# Reading a minibinder interface, one round at a time

The starting design is a 65-residue minibinder that lays two helices against a nucleotidyltransferase domain-containing protein from an uncultured Adlercreutzia species.

The target, possibly one domain of that protein: MAKIEKRYPLSLSDEYLDRVIDSIVGAVDTEQIYVFGSYARGEETPASDLDLYVVTDDDRGRFKCMDDIAWALMWMDMPKDVLANTVEEFNTRRKTLSAVESMVDREGVLLYG

The starting binder: MKEEEIKKVLRRLKSPVKDFKRGYQELIDEREISSIEELKDMLNFLKSKKEQAEILIKKLEEILQ

Modelled complex:
Amino acid sequence: MAKIEKRYPLSLSDEYLDRVIDSIVGAVDTEQIYVFGSYARGEETPASDLDLYVVTDDDRGRFKCMDDIAWALMWMDMPKDVLANTVEEFNTRRKTLSAVESMVDREGVLLYG
Amino acid sequence: MKEEEIKKVLRRLKSPVKDFKRGYQELIDEREISSIEELKDMLNFLKSKKEQAEILIKKLEEILQ
């Protein structure tokens, strides 16, 4: 047994995370999904948001993408924080220390992609 | 029993509230609105967060009856 998956440190069931992934992928053209923040660091409490960053090639615009994803995730029975940006913006902003994308780059756990 | 149900819904309500605050902050602080279309998208986003919050508030009202 030699399978190494970065999702195992997350305190949510595989089934729950799979439903999150399916909802996002069904809502927008999705390249990658990251978990970041307290869940990615193993520091979450019951009050913690599930922090999600979605890298998308969808051309509908960032706000429309984030909103469509948020509606697709309304079934979630926990707090969440959903950010999205294009592949180009993600790659640019991950080099910027003050941008949330640099945090995702440093600590993010790849959920999909 | 009702207390735990209320706490769960209150925690969920954080999501649209944070989204609203972030959307407003991006409007004001770092991103100039470069077109009417962009302004409409941002306003629709904020309006949608209000709608999402209303759904959760109605759930709270039902529990409190």

Helix 1 brings mostly basic side chains to target loops and strands around Asp49, Pro79 and Asp81. Helix 2 lies along a target helix bearing Phe63, Asp67 and Trp71. All structures and effects on binding here are computed, not measured.

Each round makes substitutions in the binder and compares the result with the parent sequence, the best design so far.

## Round 1: What does Met42→Ile do?

It is predicted to destabilize the complex greatly. Met42, on helix 2, packs against the target's Phe63, whereas the variant has no reliable placement. A shorter, branched side chain may fit poorly in this setting, and methionine stays.

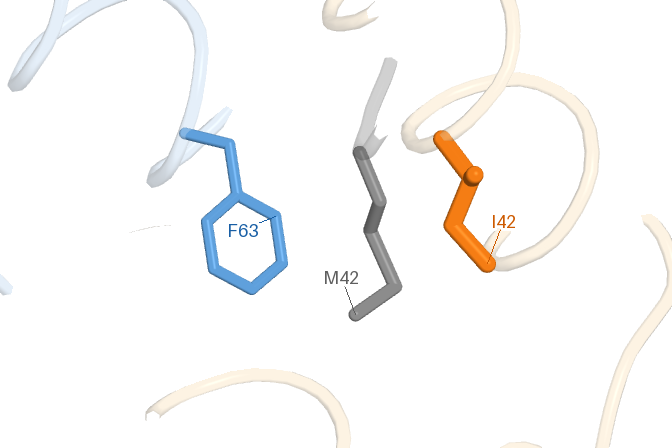
Met42→Ile beside the target's Phe63, with the old side chain gray, the new one orange and target residues blue. Only one of the repeated predictions is pictured each time, with dashes for its possible hydrogen bonds; some don't hold up in repeat predictions, and the text doesn't count them.

## Round 2: How does Lys18→His fare?

Predicted affinity is lower, so lysine remains. From helix 1, Lys18 forms salt bridges with the target's Asp49 and Asp81. Histidine is shorter and mostly neutral, which may be why the variant's position becomes uncertain.

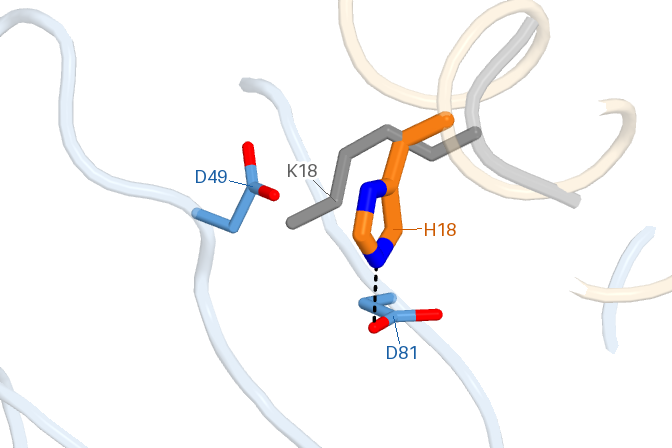
Lys18→His with the target's Asp49 and Asp81.

## Round 3: What follows from Lys14→Leu?

The modelled interaction gets much weaker, and the substitution is dropped. Lys14 on helix 1 touches three target residues: it hydrogen-bonds to Ala47's backbone, pairs with Asp49 and rests on Pro79. Leucine could supply only the packing, and no convincing arrangement emerges.

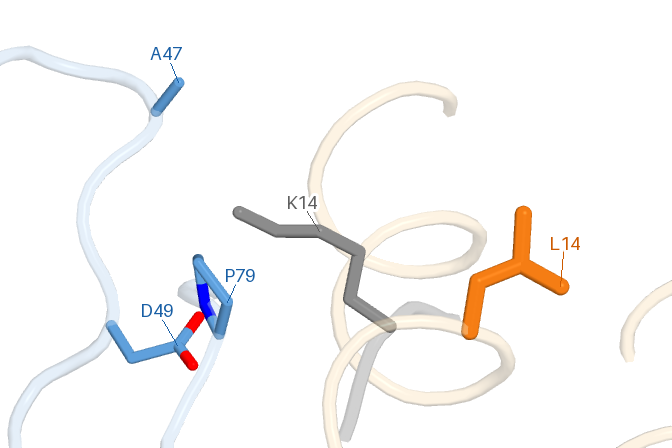
Lys14→Leu, overlaid on the parent's pose, with the target's Ala47, Asp49 and Pro79.

## Round 4: What about Arg22→Trp with Arg31→Val?

Predicted affinity falls steeply, and neither is kept. Arg22 on helix 1 pairs with the target's Asp81 and lies against its Leu83, while the binder's loop residue Arg31 has no lasting contact. The variant cannot be placed with confidence. Losing the salt bridge is a plausible cause, though neither substitution is tested alone.

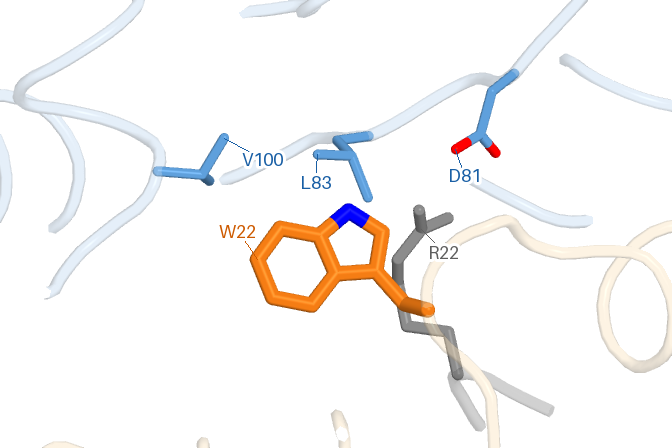
Arg22→Trp with the target's Asp81, Leu83 and Val100.

## Round 5: How does Met42→Leu compare?

This is predicted to destabilize the complex severely, with no dependable binding geometry. Both branched replacements keep the hydrophobic character, so the retained methionine's reach or flexibility may matter for meeting the target's Phe63 in this parent sequence.

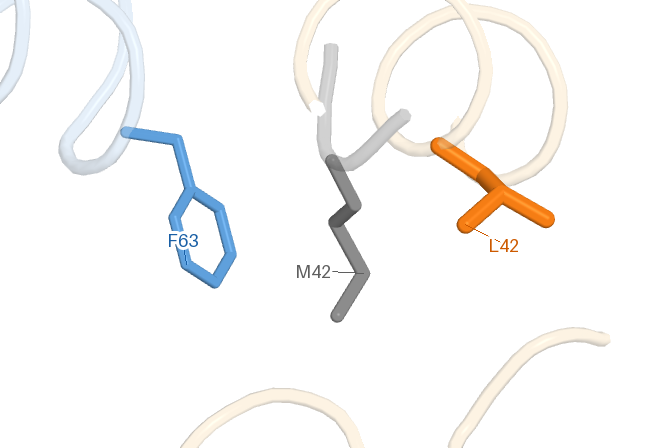
Met42→Leu, superimposed on the parent's pose, beside the target's Phe63.

## Round 6: What happens with Gln52→Arg?

The modelled interaction gets weaker, and glutamine stays. Gln52 on helix 2 hydrogen-bonds to the target's Asp67 and packs against its Trp71 and Met74. Arginine could in principle pair with the aspartate, but the docking becomes uncertain, perhaps because the longer side chain crowds the site.

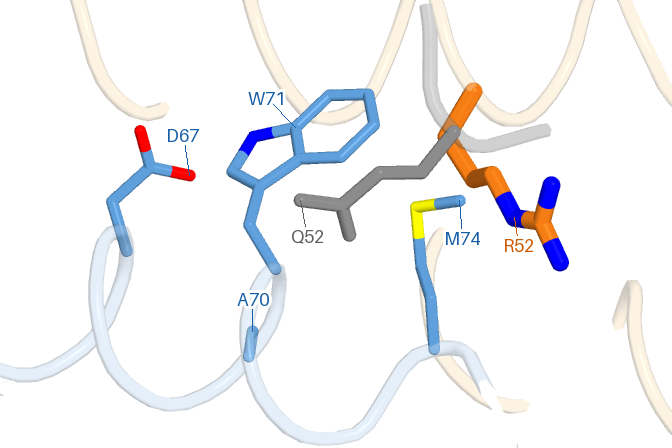
Gln52→Arg among the target's Asp67, Ala70, Trp71 and Met74.

## Round 7: Where do Arg11→Val and Ser15→Phe lead?

Predicted affinity is far lower, so both are discarded. On helix 1, Arg11 leans on the target's Ala47 and Pro79, and Ser15 hydrogen-bonds to the backbone of the target's Lys80. The variant finds no clear seat. Phenylalanine lacks the hydroxyl and may be too bulky, but valine could share the blame.

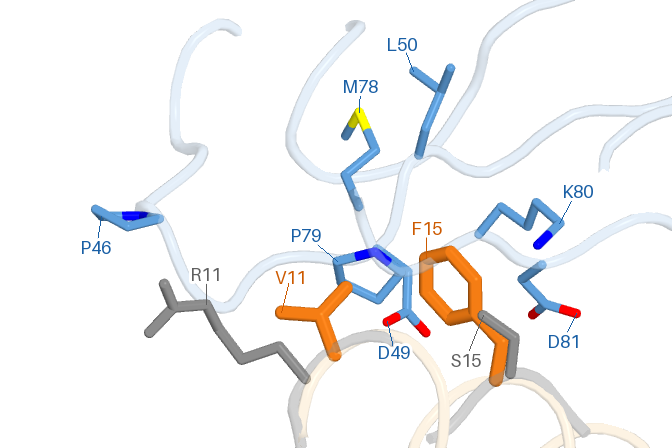
Ser15→Phe and Arg11→Val, overlaid on the parent's pose, near the target's Pro46, Pro79 and Lys80.

## Round 8: What comes of Lys14→Arg with Arg31→Trp?

The pair is predicted to destabilize the complex strongly and is set aside. Arginine preserves the charge facing the target's Asp49, and binder position 31 has no regular partner in the parent sequence. The contacts do not explain why the pose becomes unreliable.

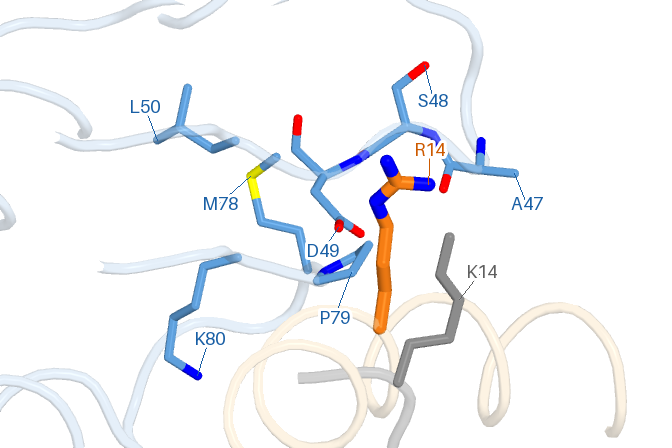
Lys14→Arg, superimposed on the parent's pose, near the target's Ala47, Asp49 and Pro79.

## Round 9: What is the effect of Arg12→Tyr?

The modelled interaction weakens sharply, leaving the parent sequence in place. Arg12 on helix 1 hydrogen-bonds to the backbone of the target's Met74 and Met76 and packs along its Asp77 and Met78. Tyrosine probably cannot reproduce those bonds, and no trustworthy pose results.

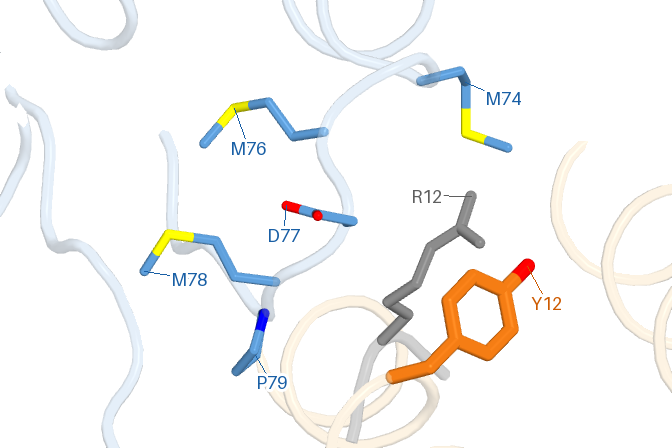
Arg12→Tyr, overlaid on the parent's pose, along the target's loop from Met74 to Pro79.

## Round 10: How do Arg11→His and Lys14→Arg combine?

Predicted affinity is about unchanged, and the pair is not adopted. His11 keeps the target's Pro79 but loses its Ala47, while Arg14 reproduces all of lysine's contacts. Arginine can therefore fit here, suggesting that round 8's result depends on Arg31→Trp or on the combination.

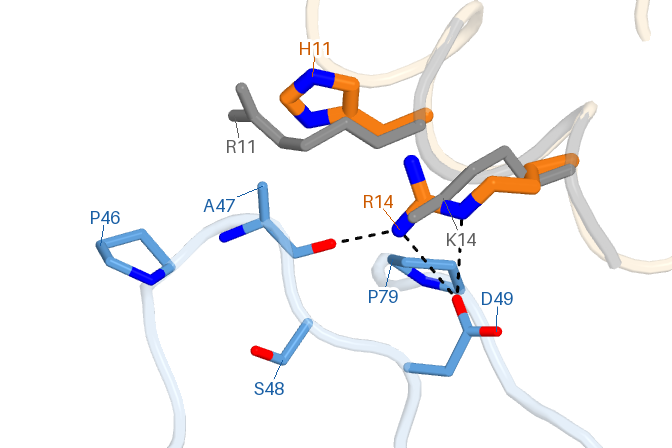
Lys14→Arg and Arg11→His near the target's Ala47, Asp49 and Pro79.

## Round 11: What do Phe45→Tyr and Lys59→Glu bring?

They are predicted to stabilize the complex, and both enter the parent sequence. Both sit on helix 2. Tyr45 covers the target's Phe63, Met66 and Asp67 just as phenylalanine does, and position 59 stays free of persistent contact. These contacts reveal neither the reason for the gain nor which substitution supplies it.

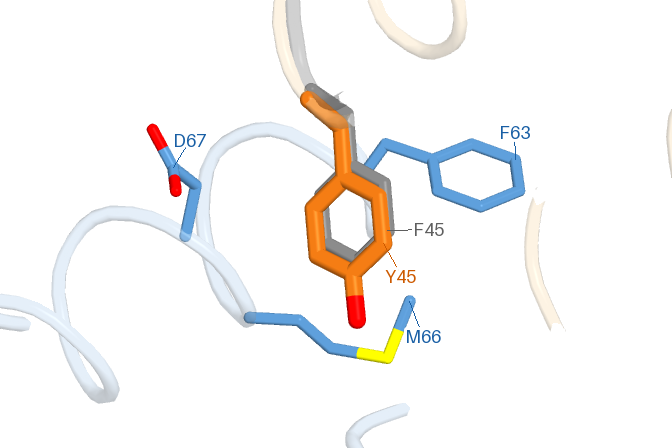
Phe45→Tyr against the target's Phe63, Met66 and Asp67.

## Round 12: How do Asp19→Leu and Arg22→Lys fare?

Predicted affinity drops a long way, so neither is carried forward. Leucine removes a like charge near the target's Asp81, and lysine keeps the positive charge that pairs with it, yet the placement becomes doubtful. As in round 4, losing Arg22's guanidinium may matter, but again it is not the only change.

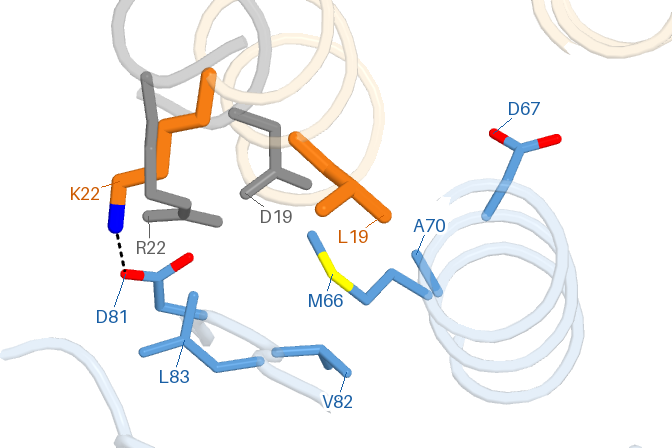
Arg22→Lys and Asp19→Leu near the target's Asp81, Val82 and Leu83.

## Round 13: What about Glu26→Asp with Ile55→Glu?

The modelled interaction gets far weaker, and both are rejected. On helix 1, the shorter Asp26 loses the salt bridge to the target's Arg62 and only grazes its Phe63. On helix 2, Glu55 all but leaves the target's Trp71 and Met74, a surface that likely prefers hydrophobic isoleucine. New links from binder Glu32 to target Arg62 and binder Gln52 to target Asp67 apparently cannot compensate.

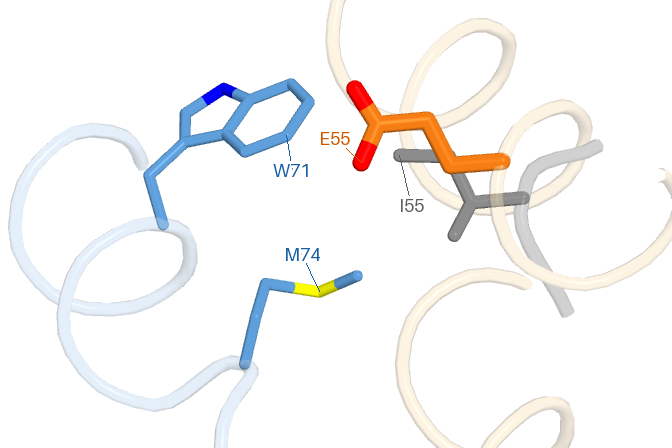
Ile55→Glu beside the target's Trp71 and Met74.

## Round 14: What does Met42→Ile do in the current parent sequence?

This time predicted affinity is higher, and Ile42 is kept. It packs against the target's Phe63 as methionine does. The binder's Gln52 regains its starting hydrogen bond to the target's Asp67, while binder Glu38 lets go of target Arg62 and Phe63. Only Tyr45 and Glu59 distinguish this from round 1, and the nearby tyrosine may alter how isoleucine fits.

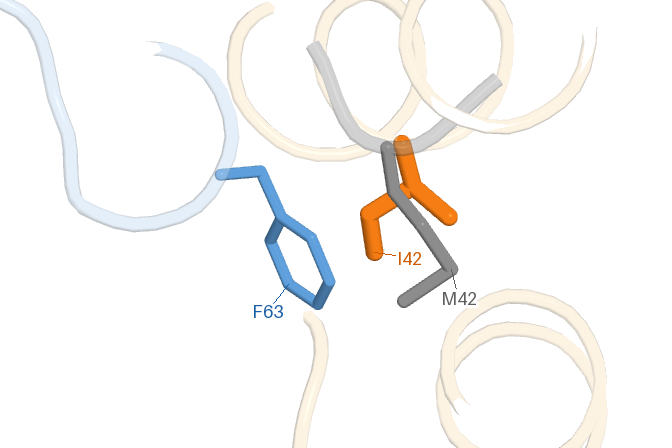
Met42→Ile next to the target's Phe63.

## Round 15: What follows from Ile42→Leu with Tyr45→Phe?

They are predicted to destabilize the complex, so Ile42 and Tyr45 remain. Both new residues keep the same target partners. The binder's Glu32 even gains a salt bridge to target Arg93, and its Glu38 returns to target Arg62 and Phe63. More contacts need not mean a better design, and subtler packing differences may be responsible.

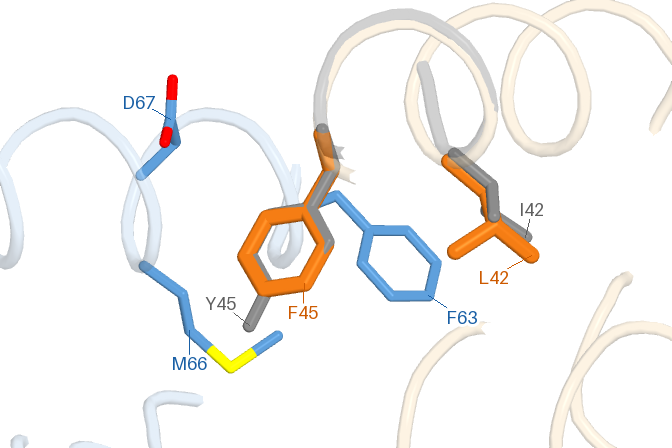
Tyr45→Phe and Ile42→Leu with the target's Phe63, Met66 and Asp67.

## Round 16: What happens with Glu5→Lys and Val17→Ile?

The modelled interaction gets stronger, and both join the parent sequence. Neither helix 1 position touches the target consistently, before or after. Any explanation is indirect: isoleucine might steady the binder's fold, or the added positive charge might suit the target's acidic groups.

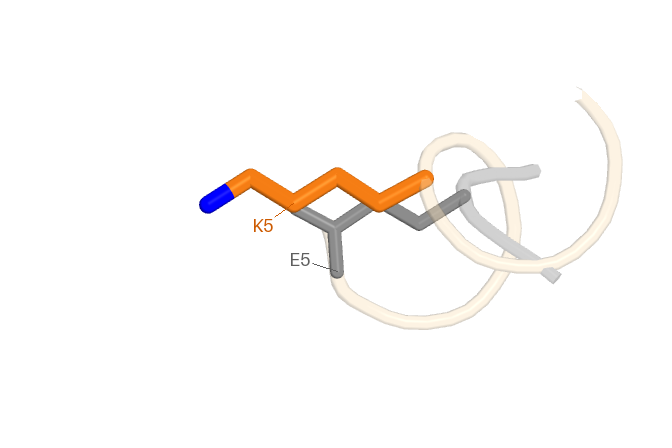
Glu5→Lys, with no target residue near enough to be drawn.

## Round 17: Where do Asn44→Glu and Ser48→Gly lead?

Predicted affinity is lower, and the pair is dropped. Ser48 on helix 2 hydrogen-bonds to the target's Asp67 and Trp71, which glycine merely brushes. Glu44, replacing a residue with no stable contact, brings a like charge to the edge of that aspartate. Either change could contribute.

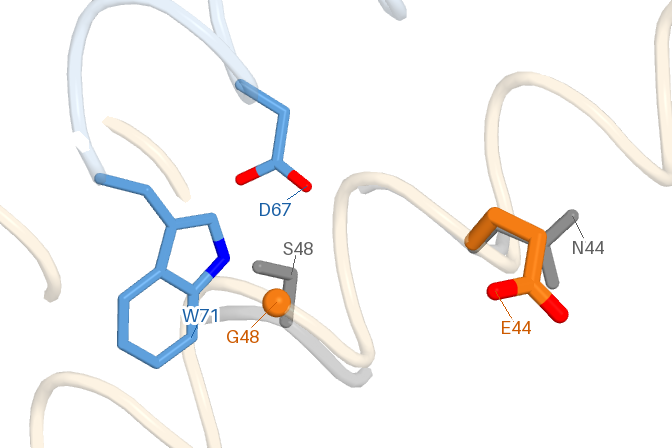
Ser48→Gly and Asn44→Glu near the target's Asp67 and Trp71.

## Round 18: What is the effect of Glu51→Gln?

The modelled interaction is essentially the same, and glutamate stays. Either side chain packs from helix 2 against the target's Trp71, so charge seems unimportant here. The binder's Glu38 picks up a salt bridge to target Arg62 without evident benefit.

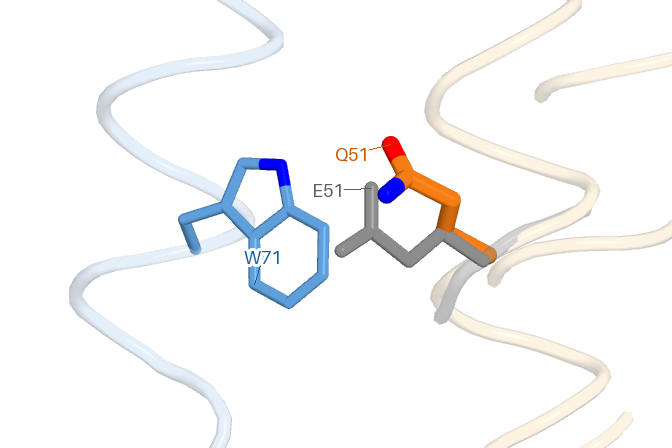
Glu51→Gln against the target's Trp71.

## Round 19: How do Ser15→Pro and Lys49→Leu combine?

They are predicted to destabilize the complex heavily, and neither is retained. Proline removes the hydroxyl beside the backbone of the target's Lys80 and may distort helix 1. Leucine on helix 2 cannot form Lys49's salt bridge with the target's Asp67. With no credible pose, their separate effects remain unknown.

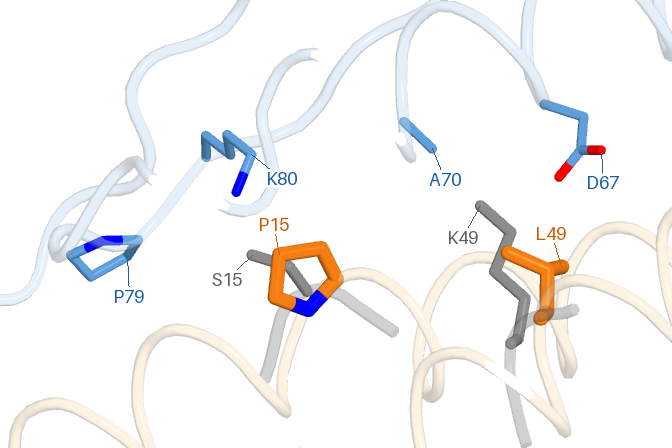
Ser15→Pro and Lys49→Leu near the target's Asp67, Ala70, Pro79 and Lys80.

## What this target asks of a binder

The best design comes from round 16 and carries Glu5→Lys, Val17→Ile, Met42→Ile, Phe45→Tyr and Lys59→Glu. Its modelled interface is confident, and its predicted affinity is far higher than at the start.

The final binder: MKEEKIKKVLRRLKSPIKDFKRGYQELIDEREISSIEELKDILNYLKSKKEQAEILIKELEEILQ

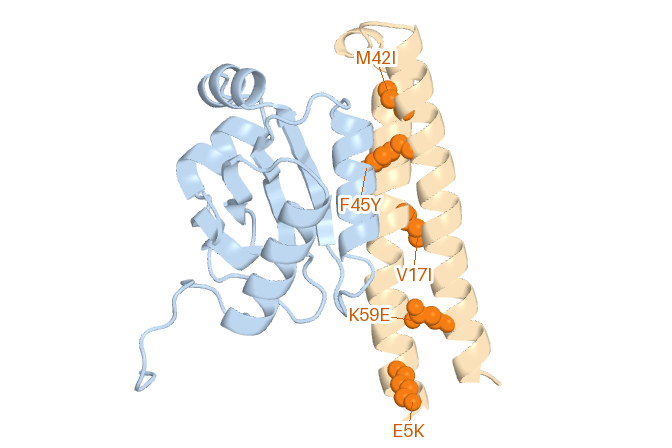
The whole final complex, with the target pale blue, the binder pale orange and side chains that differ from the start as orange spheres.

On helix 1, the predictions favor long, basic side chains: Arg12 against the target's loop backbone, and Lys14, Lys18 and Arg22 against its Asp49 and Asp81. Arginine can also serve at binder position 14. The best design keeps a small Ser15 beside the target's Lys80 and a Glu26 long enough to reach its Arg62, though these, like Arg22, are varied only in pairs.

On helix 2, they favor Ile42 together with Tyr45 over the target's Phe63, and hydrophobic Ile55 on its Trp71 and Met74. Polar Ser48, Lys49 and Gln52 surround the target's Asp67, while binder position 51 accepts glutamate or glutamine.

The predictions argue against removing helix 1's positive charges at positions 14 and 18, placing tyrosine at 12 or arginine at 52, and combinations that strip away either serine. Even a conservative substitution is best judged in the sequence that will carry it, since Ile42 is disfavored in one parent sequence and favored in another.